# Side-chain swaps in a minibinder against a DUF4402 protein

The starting design was a 71-residue minibinder, modelled with its strands, loops and helix against a DUF4402 domain-containing protein from Qipengyuania. All structures and changes in binding described here came from computation, not measurement.

Target: MIRTYLGGLFALLAGLLAPQAHAQSTDTMSVTGASKVRVVEPISIVNISDLRFGTLMQPLTNGIVEVAADGAVTTNLDLTTFPNGRAPARFTVLGEAQRRFIIFLPNRIDISNGTSTMRVDRFRTNLDRGFGRFDAVGSYDLYVGGRLHVDANQEPGSYSGTFEVAVLYL

Starting design: SEYDVEEGENEMIITNGDGDVIMRVRVKEDGKIELRIYLKGKEEPEVEELTKKQAEQLRDLAKANAKDKAD

The two are predicted to dock like this:
Amino acid sequence: MIRTYLGGLFALLAGLLAPQAHAQSTDTMSVTGASKVRVVEPISIVNISDLRFGTLMQPLTNGIVEVAADGAVTTNLDLTTFPNGRAPARFTVLGEAQRRFIIFLPNRIDISNGTSTMRVDRFRTNLDRGFGRFDAVGSYDLYVGGRLHVDANQEPGSYSGTFEVAVLYL
Amino acid sequence: SEYDVEEGENEMIITNGDGDVIMRVRVKEDGKIELRIYLKGKEEPEVEELTKKQAEQLRDLAKANAKDKAD
Repeated sequence: MIRTYLGGLFALLAGLLAPQAHAQSTDTMSVTGASKVRVVEPISIVNISDLRFGTLMQPLTNGIVEVAADGAVTTNLDLTTFPNGRAPARFTVLGEAQRRFIIFLPNRIDISNGTSTMRVDRFRTNLDRGFGRFDAVGSYDLYVGGRLHVDANQEPGSYSGTFEVAVLYL
Repeated sequence: SEYDVEEGENEMIITNGDGDVIMRVRVKEDGKIELRIYLKGKEEPEVEELTKKQAEQLRDLAKANAKDKAD
């Protein structure tokens, strides 16, 4: 049976004392340690443009619109009335030059017009399995696509929502 | 984005929605934390050393994005 915890990997060892004793008696102990500080450039992420699914005619049957990270669109809906306006999200990620990083995206989100929702899932990027590497100047152009689910007779309106992009140095 | 996180005593294996192992985190005998990254089309993983904080952050993020079992 597969365990879902790695207790030994992430367990904190009980802290051992640093011997700093300053007792005002006949016994005095002094420990001098070297102070070492490493300053790491923080990661930042700048939204350049949003993930957009464009304008859709209300469908009679359930549909999907998938926007790939490279801009390709896959759908079972008729887009001919409103053929434009679909694009992946674009972010500029900034960090230490040439460092590896990993991106995490949610499994799915809901977008809303205030009363009804649609689901966006299957977030995909221009990364290799979520792994990237900052270029020589500490930058990376991140594209994020997704798949929109549209219900038959979906309530009209303007739908929007947010998704989180988490970045971690490796 | 839908991960499966398998945890053992001294290791963690992360599998993506396609069933590919993409990461393996292991505590070595000397106490150092090793990350192995499995990229598309490459037989050999890339190997990195993680701090304890990095390993905990990675675990937490991967688990936050783990597969749903409700559907």

The binder's Met23, Leu35, Ile37, Leu58 and Leu61 covered a hydrophobic patch formed by the target's Ile102, Phe104, Phe131, Leu168 and Leu170. Around it, the binder's Asp20, Glu46 and Asp68 made salt bridges with target arginines.

Each variant was built on the incumbent, the best design so far, and compared with it. Its swaps were carried forward only if it became the new incumbent.

## Glu48Tyr

Glu48, on the binder's fifth strand, only grazed the target's Arg100. With tyrosine there, the predicted bond with the target was stronger than in the starting design, and this variant became the incumbent.

Tyr48 lay against the target's Arg100 and Leu170, and the binder's Ile37 also reached Leu170. A broad ring can cover both an arginine and a leucine, which probably suited this edge of the patch better than a carboxylate.

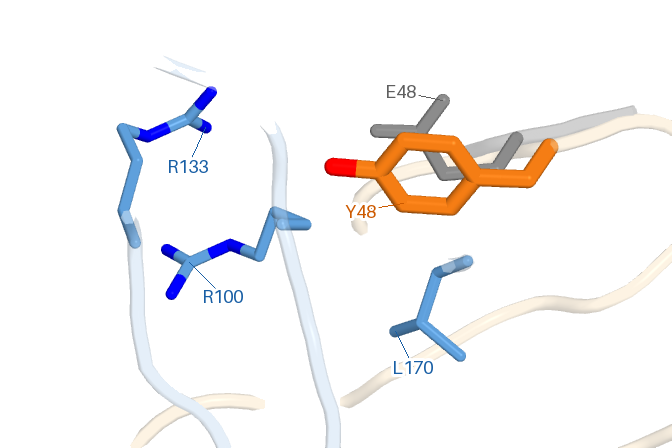
Glu48Tyr beside the target's Arg100, Arg133 and Leu170, with the old side chain gray, the new one orange and target residues blue. Throughout, dashed lines are the polar contacts of just the one model drawn; the description keeps to bonds found in a majority of the models.

## Tyr3Trp, Ile22Tyr and Ala62Ile

The binder's loop residue Tyr3 rested on the target's Phe104, which Ala62 in the helix only brushed, while Ile22 on the third strand met the target's Arg129. Together, these swaps greatly weakened predicted binding.

Ile62 reached Phe104, but Trp3 scarcely did, and Tyr22 had no lasting contact. The binder's Asp20 also lost its salt bridge to Arg129. The larger side chains may have fitted poorly, though none can be blamed individually.

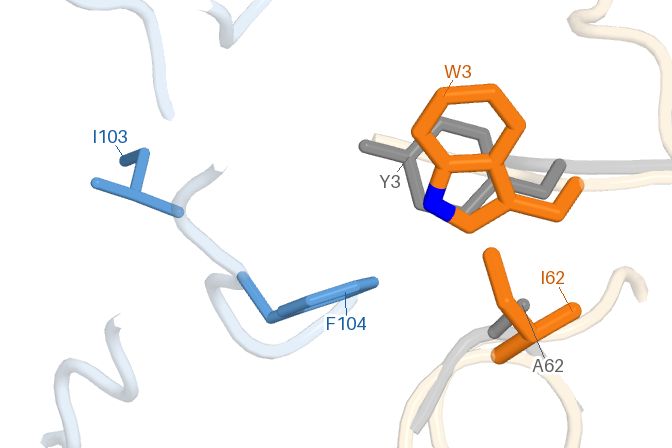
Tyr3Trp and Ala62Ile with the target's Ile103 and Phe104.

## Ala62Phe

Here the binder's Ala62, just within reach of the target's Phe104, was swapped alone. Phenylalanine rendered the binder less sticky in the prediction.

Phe62 met the target's Ile102 and Phe104, but the binder shifted. Its Tyr48 left the target's Leu170, and its Gln54 lost a hydrogen bond to the backbone of the target's Tyr169. The ring was probably too large, gaining local contact at the expense of the overall fit.

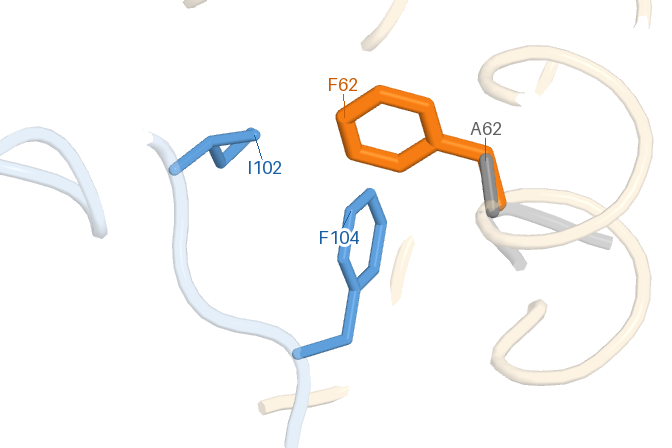
Ala62Phe with the target's Ile102 and Phe104.

## Ile22Glu

The binder's Ile22 lay against the target's Arg129. In the Ile22Glu variant, the computed bond with the target was weaker than in the incumbent.

Glu22 found no stable partner, the binder moved, and its Asp20 lost the salt bridge to Arg129. An acid near an arginine does not guarantee an ion pair, and isoleucine's nonpolar contact was apparently more useful.

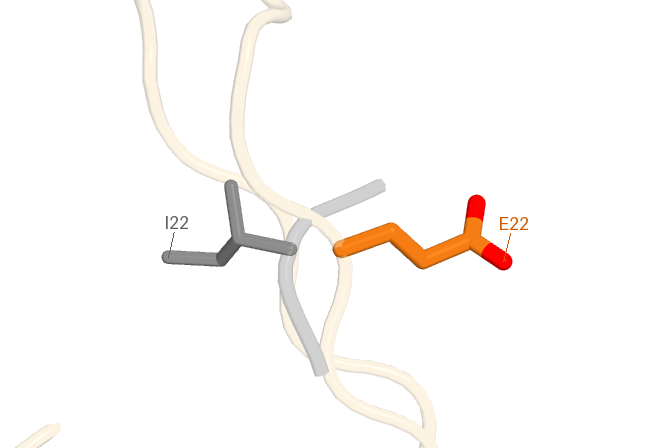
Ile22Glu, with the old binder laid onto the new pose and no target residue close enough to draw.

## Asn16Arg, Arg36Lys and Asn65His

The binder's loop residue Asn16 grazed the target's Arg129, and Arg36 on the fourth strand had no consistent contact. Asn65, in the helix, skimmed the target from Phe104 to Asn107. These swaps were predicted to weaken binding.

His65 settled against the target's Phe104 and Leu105, while Arg16 and Lys36 added no firm contacts, and the binder shifted. Repulsion between Arg16 and the target's Arg129 is plausible, but that swap was not tested alone.

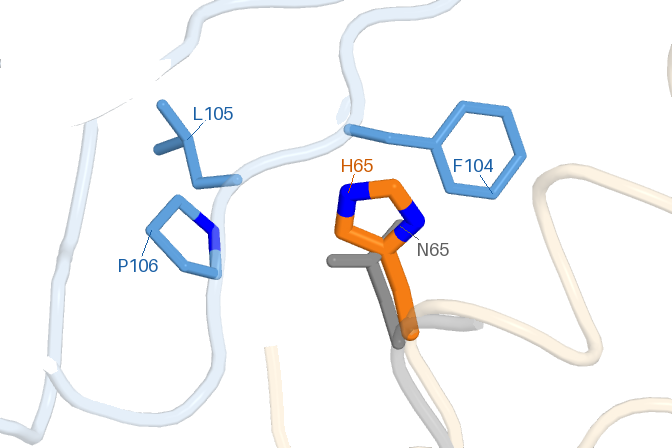
Asn65His with the target's Phe104, Leu105 and Pro106, the old binder laid onto the new pose.

## Ile37Glu

Ile37, on the binder's fourth strand, touched the target's Phe131 and Leu170. Glutamate there made the modelled binder far less sticky.

This variant could not be placed reliably on the target, so its contacts are unknown. Burying a charge between hydrophobic side chains costs it its surrounding water, which likely explains the loss.

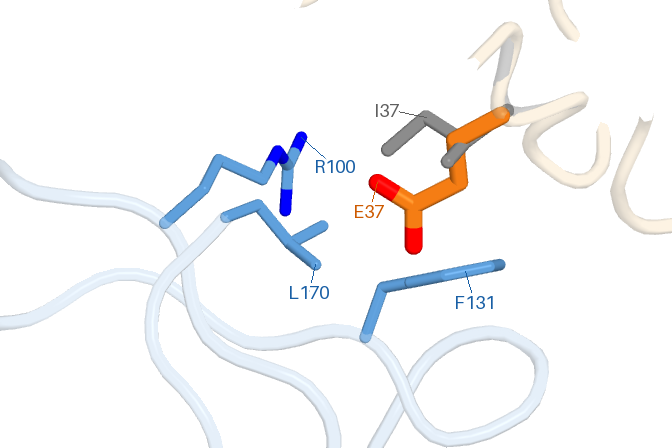
Ile37Glu with the target's Arg100, Phe131 and Leu170, the variant laid onto the incumbent's pose.

## Ala62Val

The binder's Ala62 still made only glancing contact with the target's Phe104. With valine, the predicted bond was about as strong as in the incumbent.

Val62 rested on Phe104, while the binder's Leu58 slipped off the target's Ile102, perhaps an even trade. The site seemed to have room for valine, though not for phenylalanine.

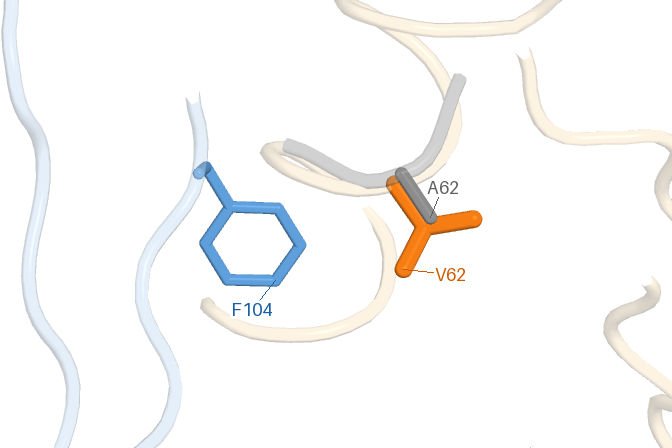
Ala62Val with the target's Phe104.

## Ser1Trp, Tyr3Ser and Lys40Gln

These swaps fell in binder loops. Ser1 hydrogen-bonded to the backbone of the target's Leu105, and Tyr3 touched its Phe104. Lys40 lay against the target's Asp128 and Arg129, with a backbone hydrogen bond to Asp128. The combination weakened computed binding.

Trp1 met the target's Leu105 and Gly130 and made a backbone hydrogen bond with its Phe123, but Ser3 left Phe104. Gln40 kept only the backbone bond. The binder shifted, and its Asp68 lost the salt bridge to the target's Arg108. These losses apparently outweighed the new contacts.

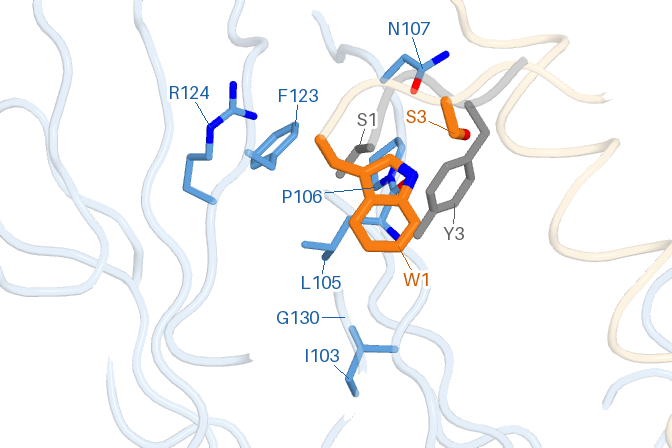
Ser1Trp and Tyr3Ser near the target's Leu105, Asn107, Phe123 and Gly130, the old binder laid onto the new pose.

## Tyr3Ile

This time the binder's Tyr3, resting on the target's Phe104, changed alone. Isoleucine left the binder about as sticky as before in the prediction.

Ile3 kept the Phe104 contact, which suggests that suitably sized nonpolar bulk was enough, without a ring or hydroxyl.

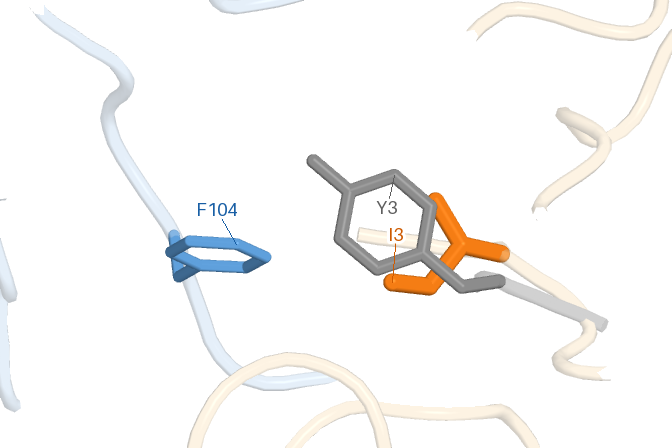
Tyr3Ile with the target's Phe104, the old binder laid onto the new pose.

## Leu39Ser

Leu39, in a binder loop, nestled among the target's Arg100, Asp128 and Phe131. In the Leu39Ser variant, the modelled bond was weaker than in the incumbent.

Ser39 hydrogen-bonded to Arg100 but gave up leucine's packing. The binder shifted, and its Glu46 lost the salt bridge to the target's Arg133. The hydrogen bond probably could not repay the lost hydrophobic cover.

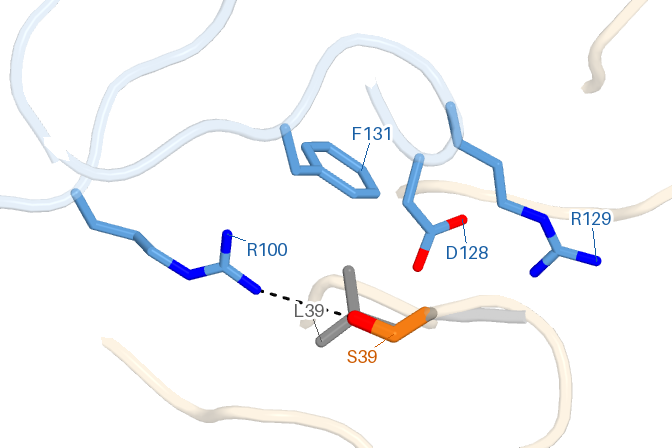
Leu39Ser with the target's Arg100, Asp128, Arg129 and Phe131, the old binder laid onto the new pose.

## Asp4Glu, Glu11Lys and Lys63Leu

The binder's Asp4 and Glu11, on its first two strands, and Lys63, in the helix, had no persistent target contacts. Swapping them left predicted binding essentially unchanged.

The replacements made no lasting contacts either. Even a charge reversal was tolerated in this combination, presumably because these positions lay outside the interface.

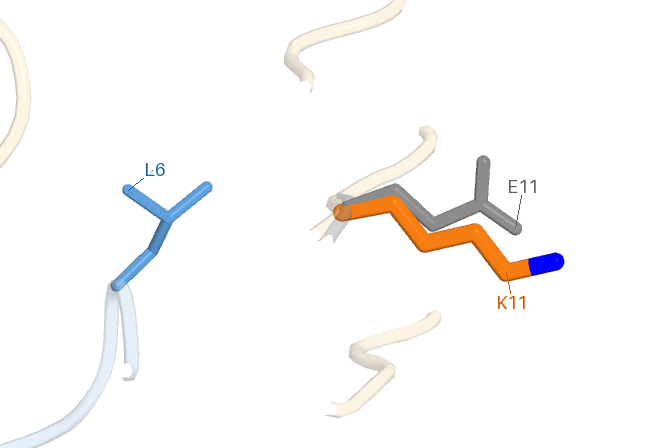
Glu11Lys with the target's Leu6, the old binder laid onto the new pose.

## Gln54Lys, Ala62Val and Asn65His

All these swaps lay in the binder's helix. Gln54 hydrogen-bonded to the backbone of the target's Tyr169, while Ala62 and Asn65 lightly touched the target around Phe104. Together, the swaps rendered the binder stickier in the prediction, and this variant became the incumbent.

Lys54 kept the hydrogen bond and lay along the target's Leu168, despite the like charge of the target's Arg99 nearby. Val62 and His65 both met Phe104, and His65 also reached the target's Leu105. The binder's Asp18 gained a salt bridge to the target's Arg124, although its Tyr48 and Leu58 lost some contact.

Fuller packing along the helix may explain the gain, but no single swap earns the credit. Val62 had been neutral alone, and His65 had appeared in a variant predicted to be weaker.

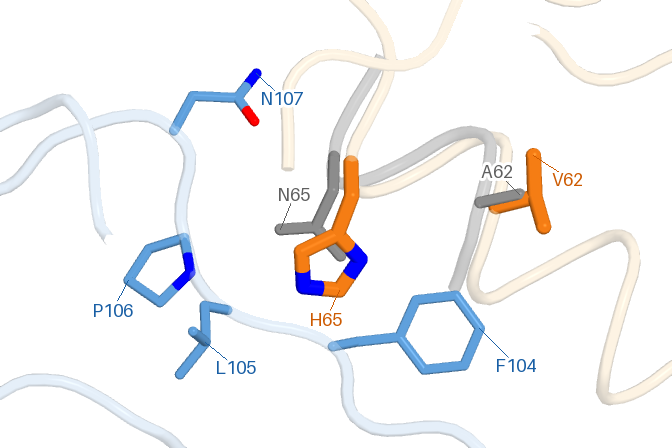
Asn65His and Ala62Val with the target's Phe104, Leu105, Pro106 and Asn107.

## Asp20Trp, Ile22Val and Tyr48Leu

The binder's loop residue Asp20 formed a salt bridge with the target's Arg129. Ile22 now touched the target's Arg129 and Phe131, and Tyr48 its Arg100. With these swaps, the expected bond was weaker than in the incumbent.

Trp20 lay on Arg129 but could not pair with its charge, Val22 fell short of Phe131, and Leu48 still met Arg100. Lost charge pairing and thinner packing could both have contributed.

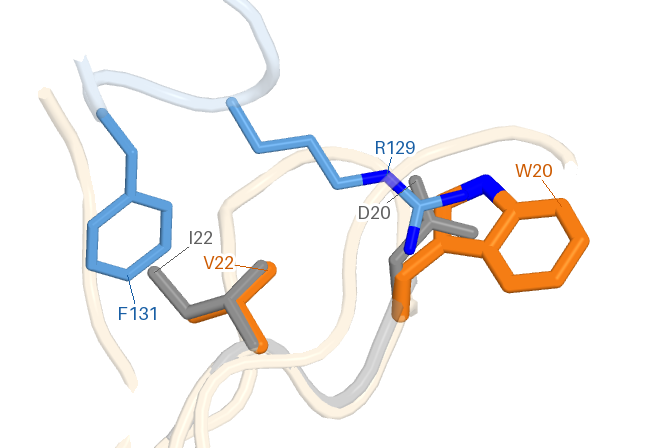
Ile22Val and Asp20Trp with the target's Arg129 and Phe131.

## Tyr38Asp, Val62Trp and His65Leu

Tyr38, on the binder's fourth strand, made a backbone hydrogen bond to the target's Arg129. Val62 and His65 covered the target's Phe104, with His65 extending to its Leu105. These swaps sharply weakened modelled binding.

Asp38 kept the backbone bond, and Trp62 and Leu65 touched Phe104. However, the binder shifted, and its Ser1 and Tyr3 came away from Leu105 and Phe104, respectively. Crowding by Trp62 would fit the Ala62Phe result, though the other swaps may share the blame.

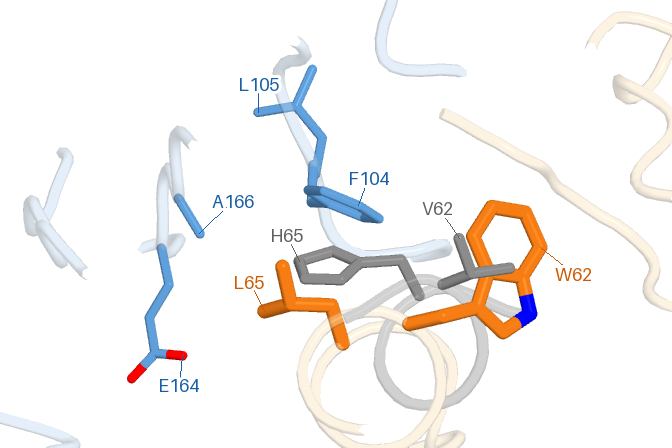
His65Leu and Val62Trp with the target's Phe104, Leu105, Glu164 and Ala166, the old binder laid onto the new pose.

## Leu35Glu, Leu39Phe and Leu58Phe

Leu35, on the binder's fourth strand, touched the target's Leu170, and Leu58, in the helix, its Leu168. Leu39 sat among the target's Arg100, Asp128 and Phe131. Replacing all three made the binder far less sticky in the computation.

No trustworthy binding arrangement emerged. Glu35 may have brought charge onto the hydrophobic patch, as Glu37 presumably did, and the new rings may have crowded it.

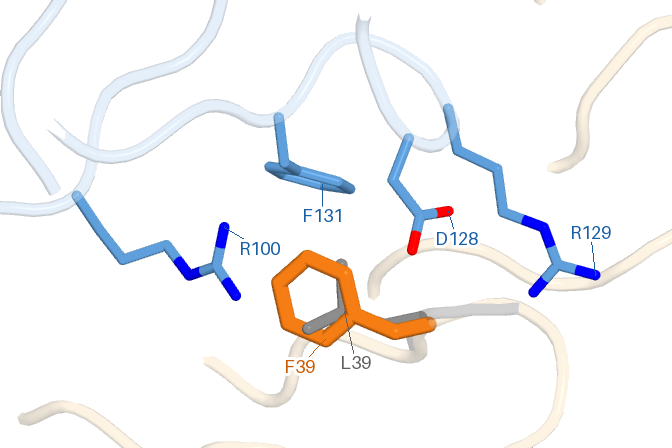
Leu39Phe with the target's Arg100, Asp128, Arg129 and Phe131, the variant laid onto the incumbent's pose.

## Asp18Glu

Asp18, in a binder loop, formed a salt bridge with the target's Arg124. With glutamate, the predicted bond was about as strong as in the incumbent.

Glu18 only grazed Arg124, while the binder's Lys54 gained a salt bridge to the target's Glu41. Either the changes offset each other or the Arg124 pairing mattered little.

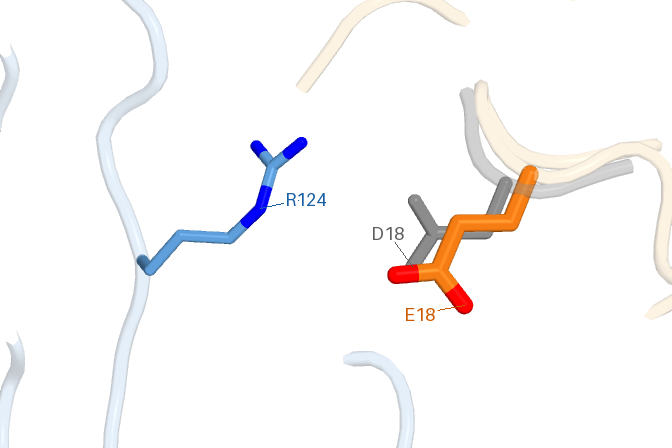
Asp18Glu with the target's Arg124.

## The final design and what the target wants

The best design carried Glu48Tyr, Gln54Lys, Ala62Val and Asn65His. It was predicted to bind far more strongly than the start, and its interface was modelled with confidence.

Final design: SEYDVEEGENEMIITNGDGDVIMRVRVKEDGKIELRIYLKGKEEPEVYELTKKKAEQLRDLVKAHAKDKAD

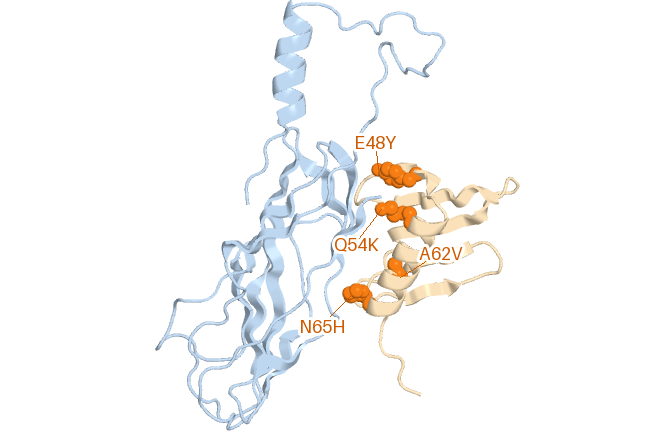
The final complex, with the target pale blue, the binder pale orange and side chains that differ from the start as orange spheres.

The predictions favored hydrophobic cover over the target's Phe104, Phe131, Leu168 and Leu170. The clearest support was for the binder's Ile37, Leu39 and Ile22, where single polar or charged swaps weakened predicted binding. Leu35 and Leu58 changed only in a group, and Met23 and Leu61 went untested.

Near the target's Phe104, the models favored moderate size: tyrosine or isoleucine at binder position 3, and alanine or valine at 62, with Val62 best accompanied by Lys54 and His65. Beside the target's Arg100, they preferred tyrosine to glutamate at binder position 48. The best design also kept the binder's Asp20, Glu46 and Asp68 paired with target arginines, though their individual worth was not isolated.

The predictions argued against putting charge on the hydrophobic patch, placing a large ring at binder position 62, or trading a well-seated nonpolar side chain for a possible polar bond.